Nanobody variants against a bacterial acyl dehydratase

The target was a bacterial acyl dehydratase, possibly a single domain of the protein, and the binder was a 118-residue nanobody (VHH). All structures and effects described here came from structure prediction rather than measurement, and real binding may differ.

Target sequence: MPPPVTRAMLALYAGASGDHNPIHIDSDAAVAAGLEDVIAHGMLSMAFLGRMLTARVPVEDLVSFRVTFRAPTPVHARPRCTARVVSVDPPADGSDGPRTARLDLTVRLEDGPVTVRGEAVVRLRDTGAVPAPPH

Starting nanobody: QVQLVQSGGGLVQAGGSLRLSCAASVRISSNIRMGWYRQAPGKQRELVADIIGGGFELYADSGKGRFTISRDNAKNTVYLQMNRLKPEDTAVYYCHALDVSGGKIDAWGQGTQVTVSS

Co-folded model of the target and the binder:
């Protein structure tokens, strides 16, 4: 399980990303903005999905990766990342090159909503790191 | 060294459900990928689903959203919940543990037959 989203994690990410919006760092600012507490940067949630993908494939085999933010991720949330293969395609140019897999991506809070949806396309190698139907 | 003991297979009618279990003989750390593979007669073994840690799940297309992998760290056990089973899900199912951080763990369970009758 990814670690819970902590105040320290948010503070470190704010520094590393350069996004210092107080709703991510300062509880008083978040409450003043109508939130219950601070929330994660959207890009931190995308980073969880990115880590899930690169744990399975080299970055050079990640052909595309995009996300849509659906709901905020509050501090102390416990995200769960899921990838599902929805298609396996031959190379677009008709060559004998590697097939690609299209993945549906989801971040869902442990007992809460989907916060991120995404999609990725990855090149398949003979390592079996991402499942594909046999030829 | 690492032993994986499987349970929960059997005969079920189409539309039914089964839960497969795989218990590890040692504590499974967060960098161990636990997964389920299946092999039908005359076919190559294929990945069904895996999980790294407790929150990075991957599902193959073959399950069509019908299967759920989960992990109970307290019991050192990974589960595959299979719902709305179809005859094409008939196979021997194998649990697999792999160290993704470069360790040498690469262990398989003994296999569990799942048979789905129409």
């Amino acid at each position: 399980m990814p670690p819970p989203v902590t105040r320290a994690m948010l503070a470190l990410y704010a520094g590393a990303s350069g996004d210092h919006n107080p709703i991510h760092i300062d509880s008083d600012a978040a409450v003043a903005a109508g939130l219950e507490d601070v929330i994660a940067h959207g890009m931190l949630s995308m980073a969880f999905l990115g880590r899930m993908l690169t744990a399975r494939v080299p970055v050079e085999d990640l052909v595309s990766f995009r996300v849509t933010f659906r709901a905020p991720t509050p501090v102390h949330a416990r995200p769960r990342c899921t990838a599902r293969v929805v298609s396996v395609d031959p190379p677009a140019d008709g060559s004998d090159g590697p097939r690609t897999a299209r993945l549906d991506l989801t971040v869902r809070l442990e007992d809460g909503p989907v916060t991120v949806r995404g999609e990725a396309v990855v090149r398949l190698r003979d390592t079996g790191a991402v499942p594909a139907p046999p030829h | 060294q690492v032993q994986l003991v499987q349970s929960g297979g059997g005969l079920v009618q189409a539309g039914g459900s089964l839960r497969l279990s795989c218990a590890a003989s040692v504590r499974i750390s967060s960098n161990i990928r636990m997964g389920w593979y299946r092999q039908a007669p005359g076919k190559q073994r294929e990945l069904v689903a895996d999980i790294i840690g407790g929150g990075f799940e991957l599902y193959a297309d073959s399950g069509k959203g019908r299967f759920t992998i989960s992990r109970d760290n307290a019991k050192n056990t990974v589960y595959l919940q299979m719902n709305r089973l179809k005859p094409e899900d008939t196979a021997v199912y194998y649990c697999h543990a792999l160290d993704v951080s470069g360790g040498k763990i690469d262990a398989w369970g003994q296999g569990t037959q799942v048979t789905v009758s129409s």

Numbering is sequential along each chain, without an antibody scheme. The site on the target included strand residues P79 to V86, helical residues F48, R51, M52, A55 and R56, and loop residues near both ends of the chain.

In the starting model, binder G55, E57 and Y59 of CDR2 formed backbone hydrogen bonds with target C81, A83 and V85, much as neighbouring strands pair in a sheet. Binder D50 and E57 made salt bridges with target R56 and R80, respectively, while framework residues L47 and A60 lay against target P131. Every replacement was in the binder, and each variant was compared with its parent, the best design up to that point.

Variant 1. L58W was predicted to impair binding. The CDR2 leucine had rested against target R56, A83 and P131, and with tryptophan the nanobody could not be placed reliably. The large, rigid indole may have been hard to fit among these residues. The starting design remained the parent.

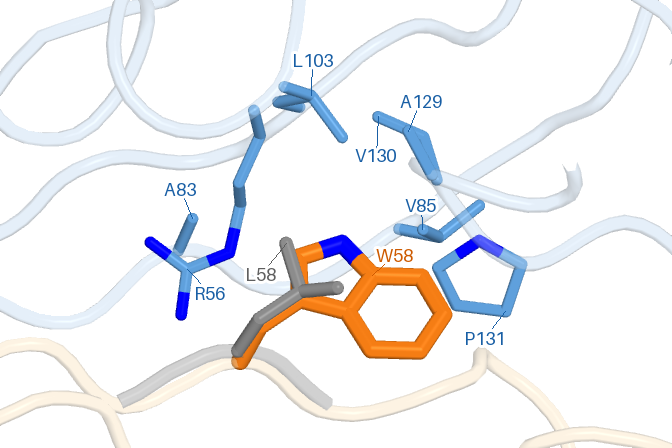
L58W overlaid on the parent's pose near target R56, A83 and P131, with the old side chain gray, the new one orange and target residues blue. These views use one predicted model apiece and draw its polar contacts as dashes; the text counts only contacts that most of the models share.

Variant 2. With F56R+Y59Q, computed binding went down sharply. Binder F56 had contacted target P2, R51, M52 and C81, while Y59 had lain across target T82 and R84. No dependable pose emerged. Both aromatic rings were lost, and the new arginine may have been repelled by target R51 and R56, but the two effects could not be separated.

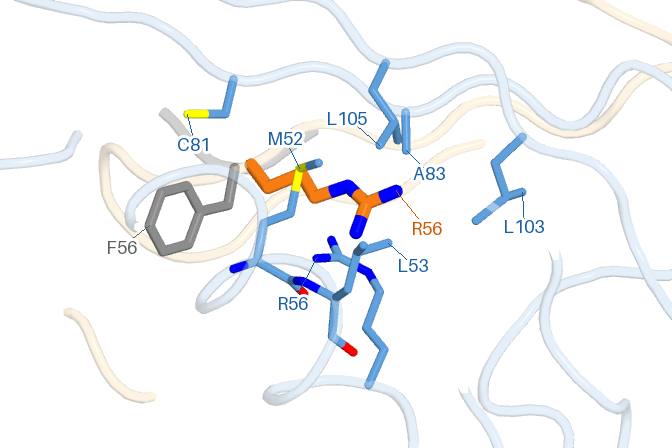
F56R overlaid on the parent's pose near target M52, R56 and C81.

Variant 3. F56L+Y59R also had a strongly negative predicted effect and left the binding mode unresolved. Leucine kept binder position 56 hydrophobic but lacked the flat face of a ring. Arginine at 59 would have brought a positive charge close to target R84. Either could have been responsible, and neither was kept.

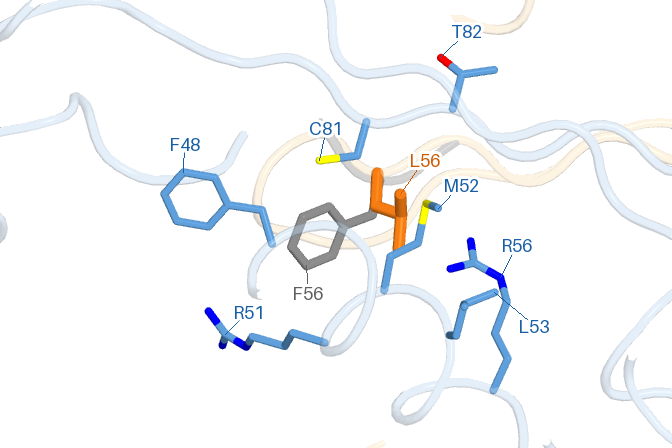
F56L overlaid on the parent's pose near target R51, M52 and C81.

Variant 4. G55F+E57I+L58A+I105T was predicted to destabilize the complex. The nanobody adopted a different pose, without the backbone bonds from positions 55 and 57 or the salt bridge to target R80. Binder F55 and I57 had no lasting contacts, A58 only grazed target R99, and CDR3 position 105 made no stable contact before or after. No single replacement could be blamed, and the parent was retained.

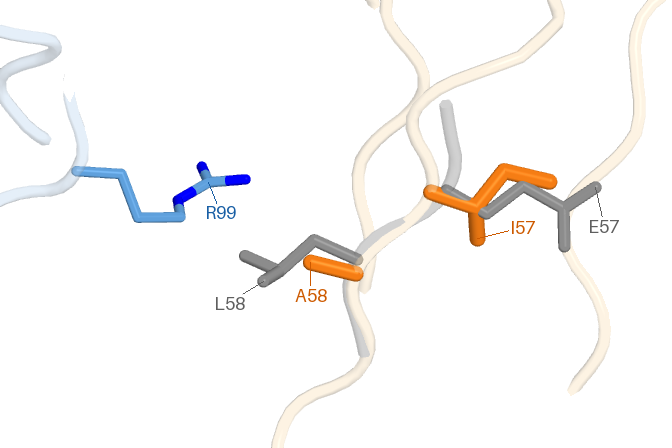
L58A and E57I near target R99, with the parent overlaid on the new pose.

Variant 5. L58G lowered computed binding steeply, and no trustworthy pose was found. Glycine left no side chain to meet target R56, A83 or P131. It also makes a backbone more flexible, which may have loosened the segment between binder E57 and Y59, both bonded to the target strand. It was discarded.

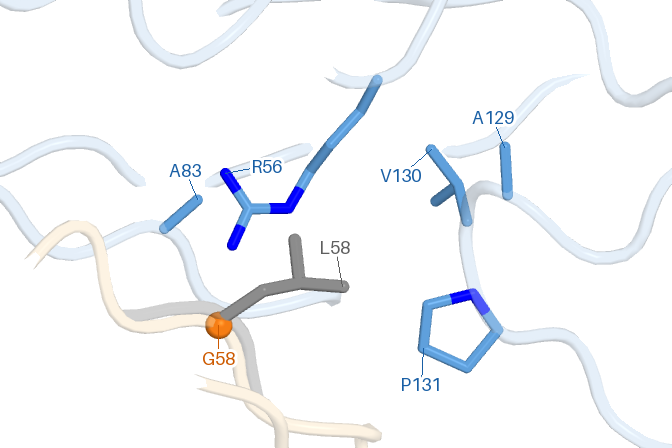
L58G overlaid on the parent's pose near target R56, A83 and P131.

Variant 6. The predicted effect of G55F+L58A was strongly negative. The pair put a bulky ring where binder G55 had bonded to the backbone of target C81, and shortened the side chain facing target R56, A83 and P131. The placement became too uncertain to show which mattered, and the parent stood.

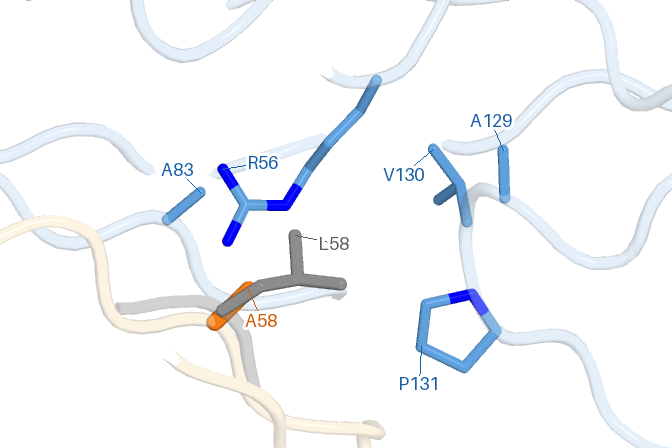
L58A overlaid on the parent's pose near target R56, A83 and P131.

Variant 7. G53H+G55V+F56N+E57N was predicted to impair binding severely. Binder G53 had only brushed target M1, but the other residues had provided backbone bonds, aromatic packing and the salt bridge to target R80. Losing a ring, a charge and two flexible glycines at once plausibly disrupted CDR2. The variant had no settled pose and was dropped.

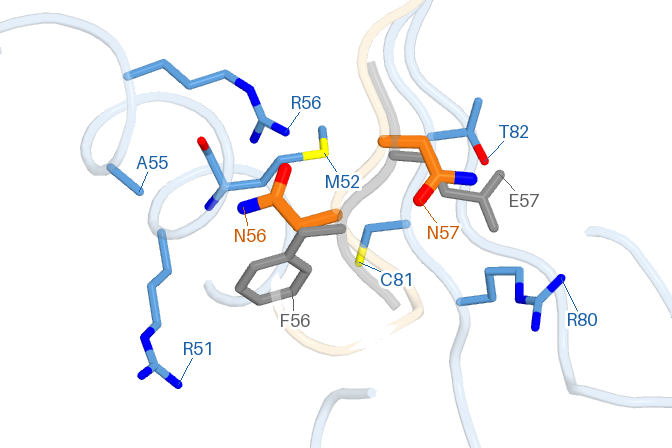
F56N and E57N overlaid on the parent's pose near target R51, M52, R80 and C81.

Variant 8. With G54E+G55M, computed binding went up sharply. Binder G54 had been in marginal contact with target M1 and R80, whereas E54 packed against M1. Binder M55 kept the backbone bond to target C81 and added side-chain contact with target P3, F48, P79 and C81. The flexible methionine appeared to fill a hydrophobic patch that glycine had left bare, although its share of the gain was not isolated. This variant became the parent.

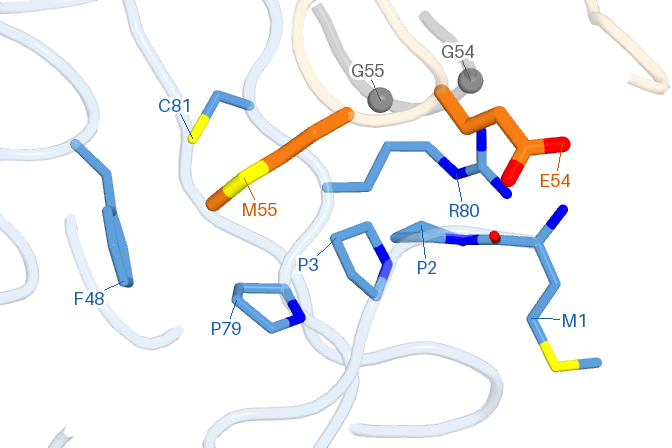
G55M and G54E with target M1, P3, F48, P79 and C81.

Variant 9. M55F was predicted to destabilize the complex greatly. No reliable arrangement replaced the methionine's contacts with target P3, F48, P79 and C81. Both side chains are hydrophobic, so shape was the likely difference: methionine can bend into a space that a rigid ring cannot. This agreed with the poor results of variants 4 and 6, which also carried F55. Methionine stayed.

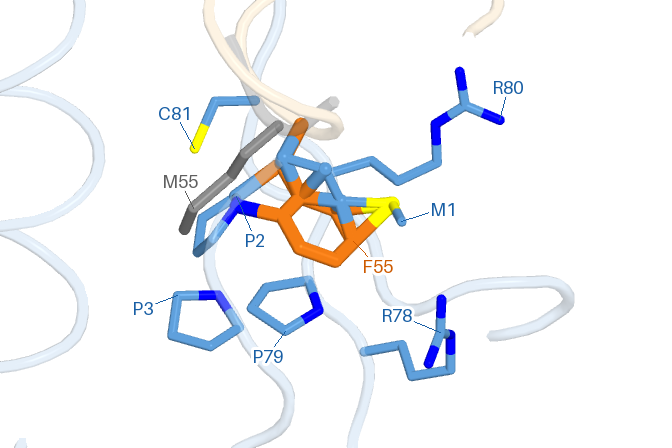
M55F with target P3, P79, R80 and C81.

Variant 10. For I51W+E54W, the predicted effect was large and negative. In CDR2, I51 had scarcely reached target R56, and E54 had lain against target M1. With two tryptophans the nanobody had no well-defined position. Crowding within the binder or at the target's N-terminus may have been the cause, and the pair was not adopted.

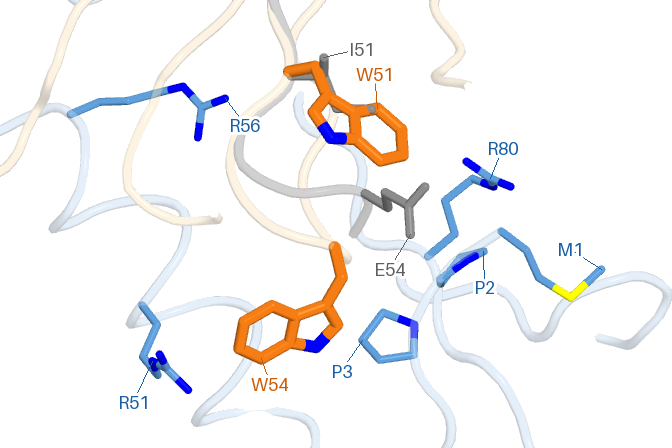
E54W and I51W overlaid on the parent's pose near target M1, R56 and R80.

Variant 11. Y59N sent computed binding far down, and the pose became uncertain. The tyrosine had covered target T82 and R84 while its backbone bonded to target A83 and V85. Asparagine could in principle make the same backbone bonds, so the result suggested that the ring's packing helped hold the strands together. Tyrosine was retained.

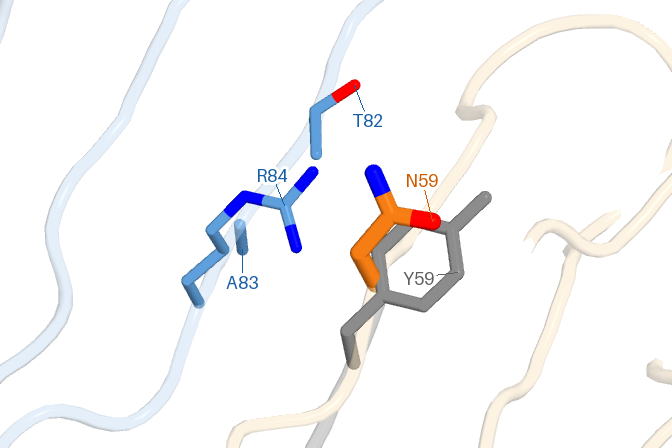
Y59N overlaid on the parent's pose near target T82, A83 and R84.

Variant 12. E57T was predicted to impair binding. Threonine preserved the backbone bonds to target C81 and A83, but lost the glutamate's packing and salt bridge with target R80 and its hydrogen bond to target T82. A new contact between binder E54 and target P2 did not compensate. The long, acidic side chain therefore seemed to contribute beyond the strand pairing, and it was kept.

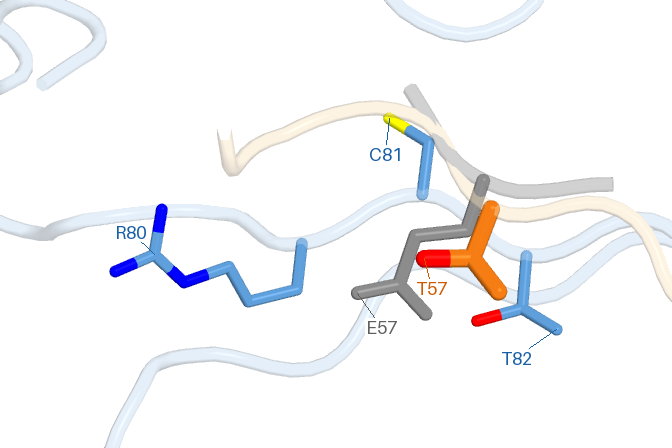
E57T with target R80, C81 and T82.

Variant 13. E54D+F56Q was predicted to destabilize the complex markedly. Binder D54 still lay against target M1 and gained hydrogen bonds with M1 and target R80. Binder Q56 hydrogen-bonded to target R56 and stayed on target M52, but lost the ring's packing against target F48, R51 and C81. The polar contacts probably failed to repay that loss, though neither replacement was tested alone. The parent was unchanged.

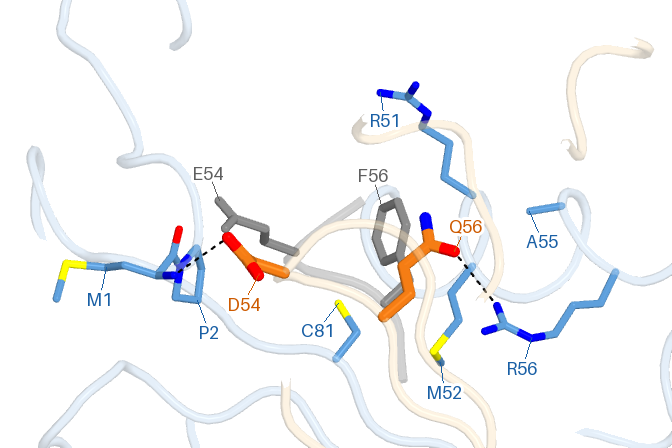
F56Q and E54D with target M1, R51, M52, R56 and C81.

Variant 14. R33K was predicted to improve binding. This CDR1 arginine had made only glancing contact with target R56, G128 and A129, and lysine kept just the one with R56. Elsewhere, binder Y94 came to rest against target P134. These small shifts did not clearly explain the gain. The variant became the new parent.

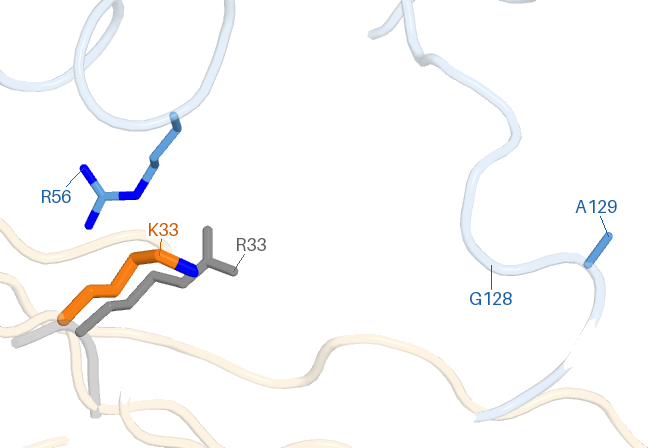
R33K with target R56, G128 and A129.

Variant 15. Computed binding fell a long way with F56Y+L58F. The nanobody moved to another pose. Binder position 56 left target F48, R51, M52 and C81 for S87 and V88, with a hydrogen bond to the backbone of target V86. Position 58 left target R56 and A83 for R99. The added hydroxyl, the larger residue at 58, or both may have been incompatible with the original fit, and neither was carried forward.

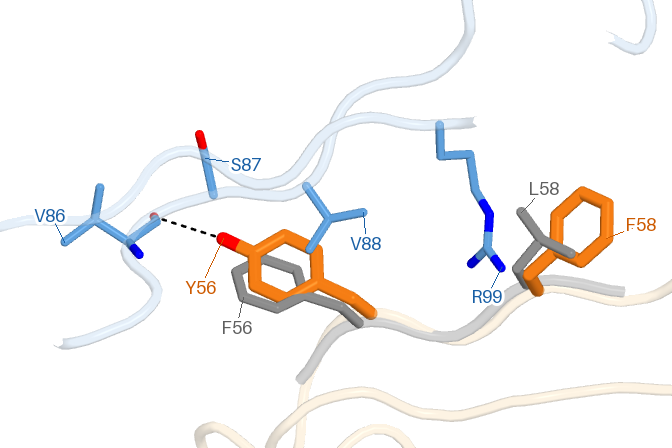
F56Y and L58F near target V86, S87, V88 and R99, with the parent overlaid on the new pose.

Variant 16. D50E+Y59R had a strongly negative predicted effect, with no credible pose. Glutamate kept the charge of CDR2 residue D50, but its extra length may have upset the salt bridge to target R56. Removing the tyrosine from target T82 and R84 had been very costly in variant 11 and could have sufficed here. The parent remained in place.

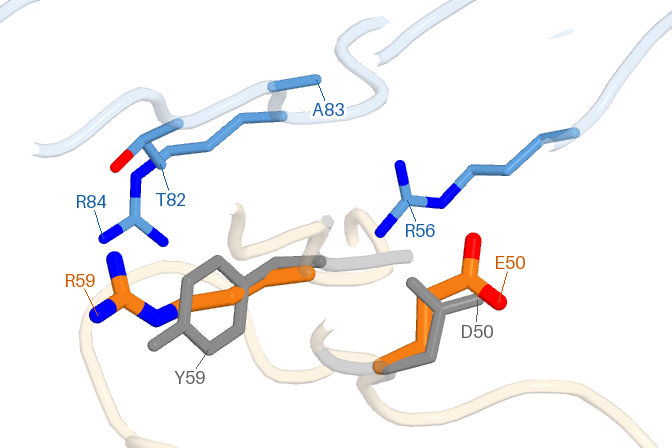
Y59R and D50E overlaid on the parent's pose near target R56, T82 and R84.

Variant 17. I32V+I51V+L58A+S101R was predicted to stabilize the complex. Binder A58 lay against target P131 instead of R56 and A83, V51 lost a faint contact with target R56, and positions 32 (CDR1) and 101 (CDR3) had no persistent contacts before or after. Binder K33 gained a hydrogen bond to the backbone of target G128, though it also sat near the like charge of target R56. Binder Q44 took over from Y94 at target P134, and binder F56 lost contact with target F48. The gain could not be assigned to one replacement, but alanine was evidently tolerated at 58 in this background. All four were carried into the new parent.

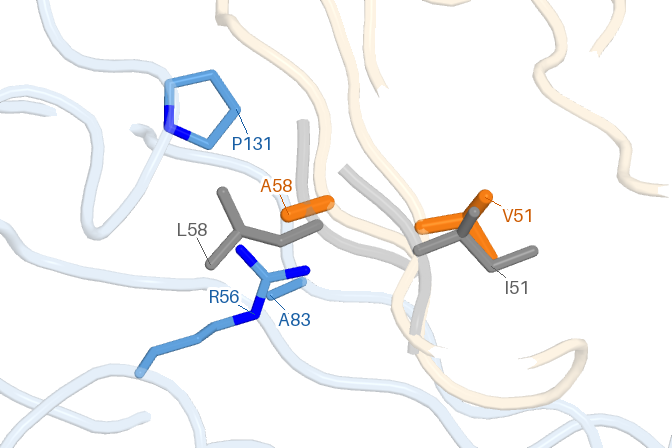
L58A and I51V with target R56, A83 and P131.

Variant 18. Y59K was predicted to impair binding heavily and left the nanobody's placement in doubt. Lysine removed the ring from target T82 and R84 and would have set a positive charge beside that arginine. Since neutral asparagine had also fared badly, loss of the ring was the simpler explanation. The replacement was rejected.

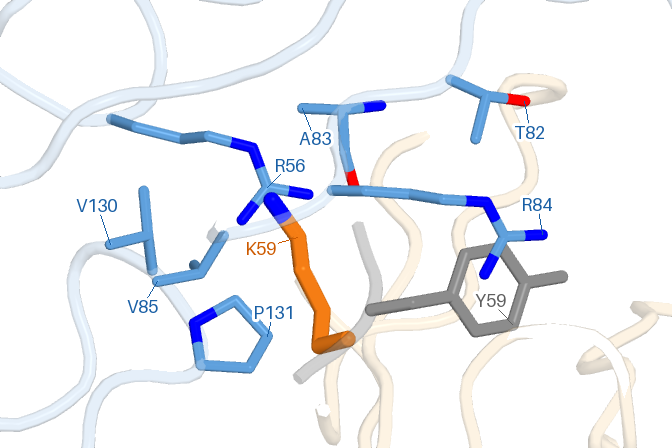
Y59K overlaid on the parent's pose near target T82, A83, R84 and V85.

The best design overall was variant 17, which differed from the start by I32V+R33K+I51V+G54E+G55M+L58A+S101R. Its computed binding was far above that of the starting nanobody, and its interface was predicted with confidence.

Final nanobody: QVQLVQSGGGLVQAGGSLRLSCAASVRISSNVKMGWYRQAPGKQRELVADVIGEMFEAYADSGKGRFTISRDNAKNTVYLQMNRLKPEDTAVYYCHALDVRGGKIDAWGQGTQVTVSS

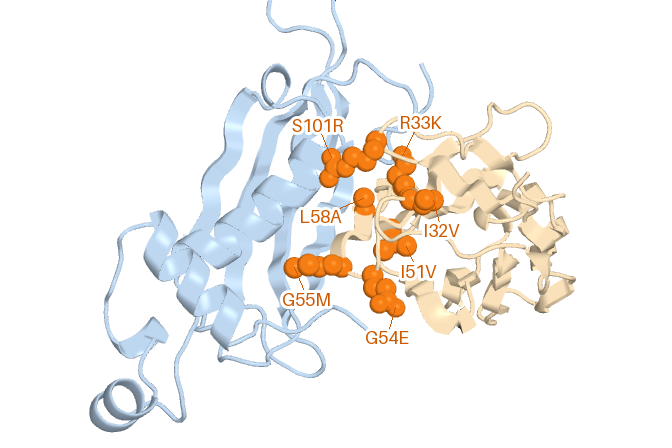
The whole final complex, with the target pale blue, the binder pale orange and side chains that differ from the start shown as orange spheres.

For this target, the predictions favored a CDR2 whose backbone at positions 55, 57 and 59 paired with target C81, A83 and V85, supported by well-fitted side chains. Single replacements gave the clearest evidence: flexible, hydrophobic methionine at 55 against target F48 and P79, glutamate at 57 reaching target R80 and T82, and tyrosine at 59 over target T82 and R84. Phenylalanine at 56 against target R51, M52 and C81, aspartate at 50 opposite target R56, and glutamate at 54 beside target M1 also belonged to the favored interface, though they were only changed in combinations. Lysine was preferred to arginine at 33, and position 58 accommodated leucine or, in the final background, alanine.

The predictions argued against phenylalanine at 55, glycine or a large aromatic residue at 58, loss of the long acidic side chain at 57, and polar or basic substitutes for the ring at 59. Every variant that replaced binder F56 also fared much worse, even when it gained hydrogen bonds.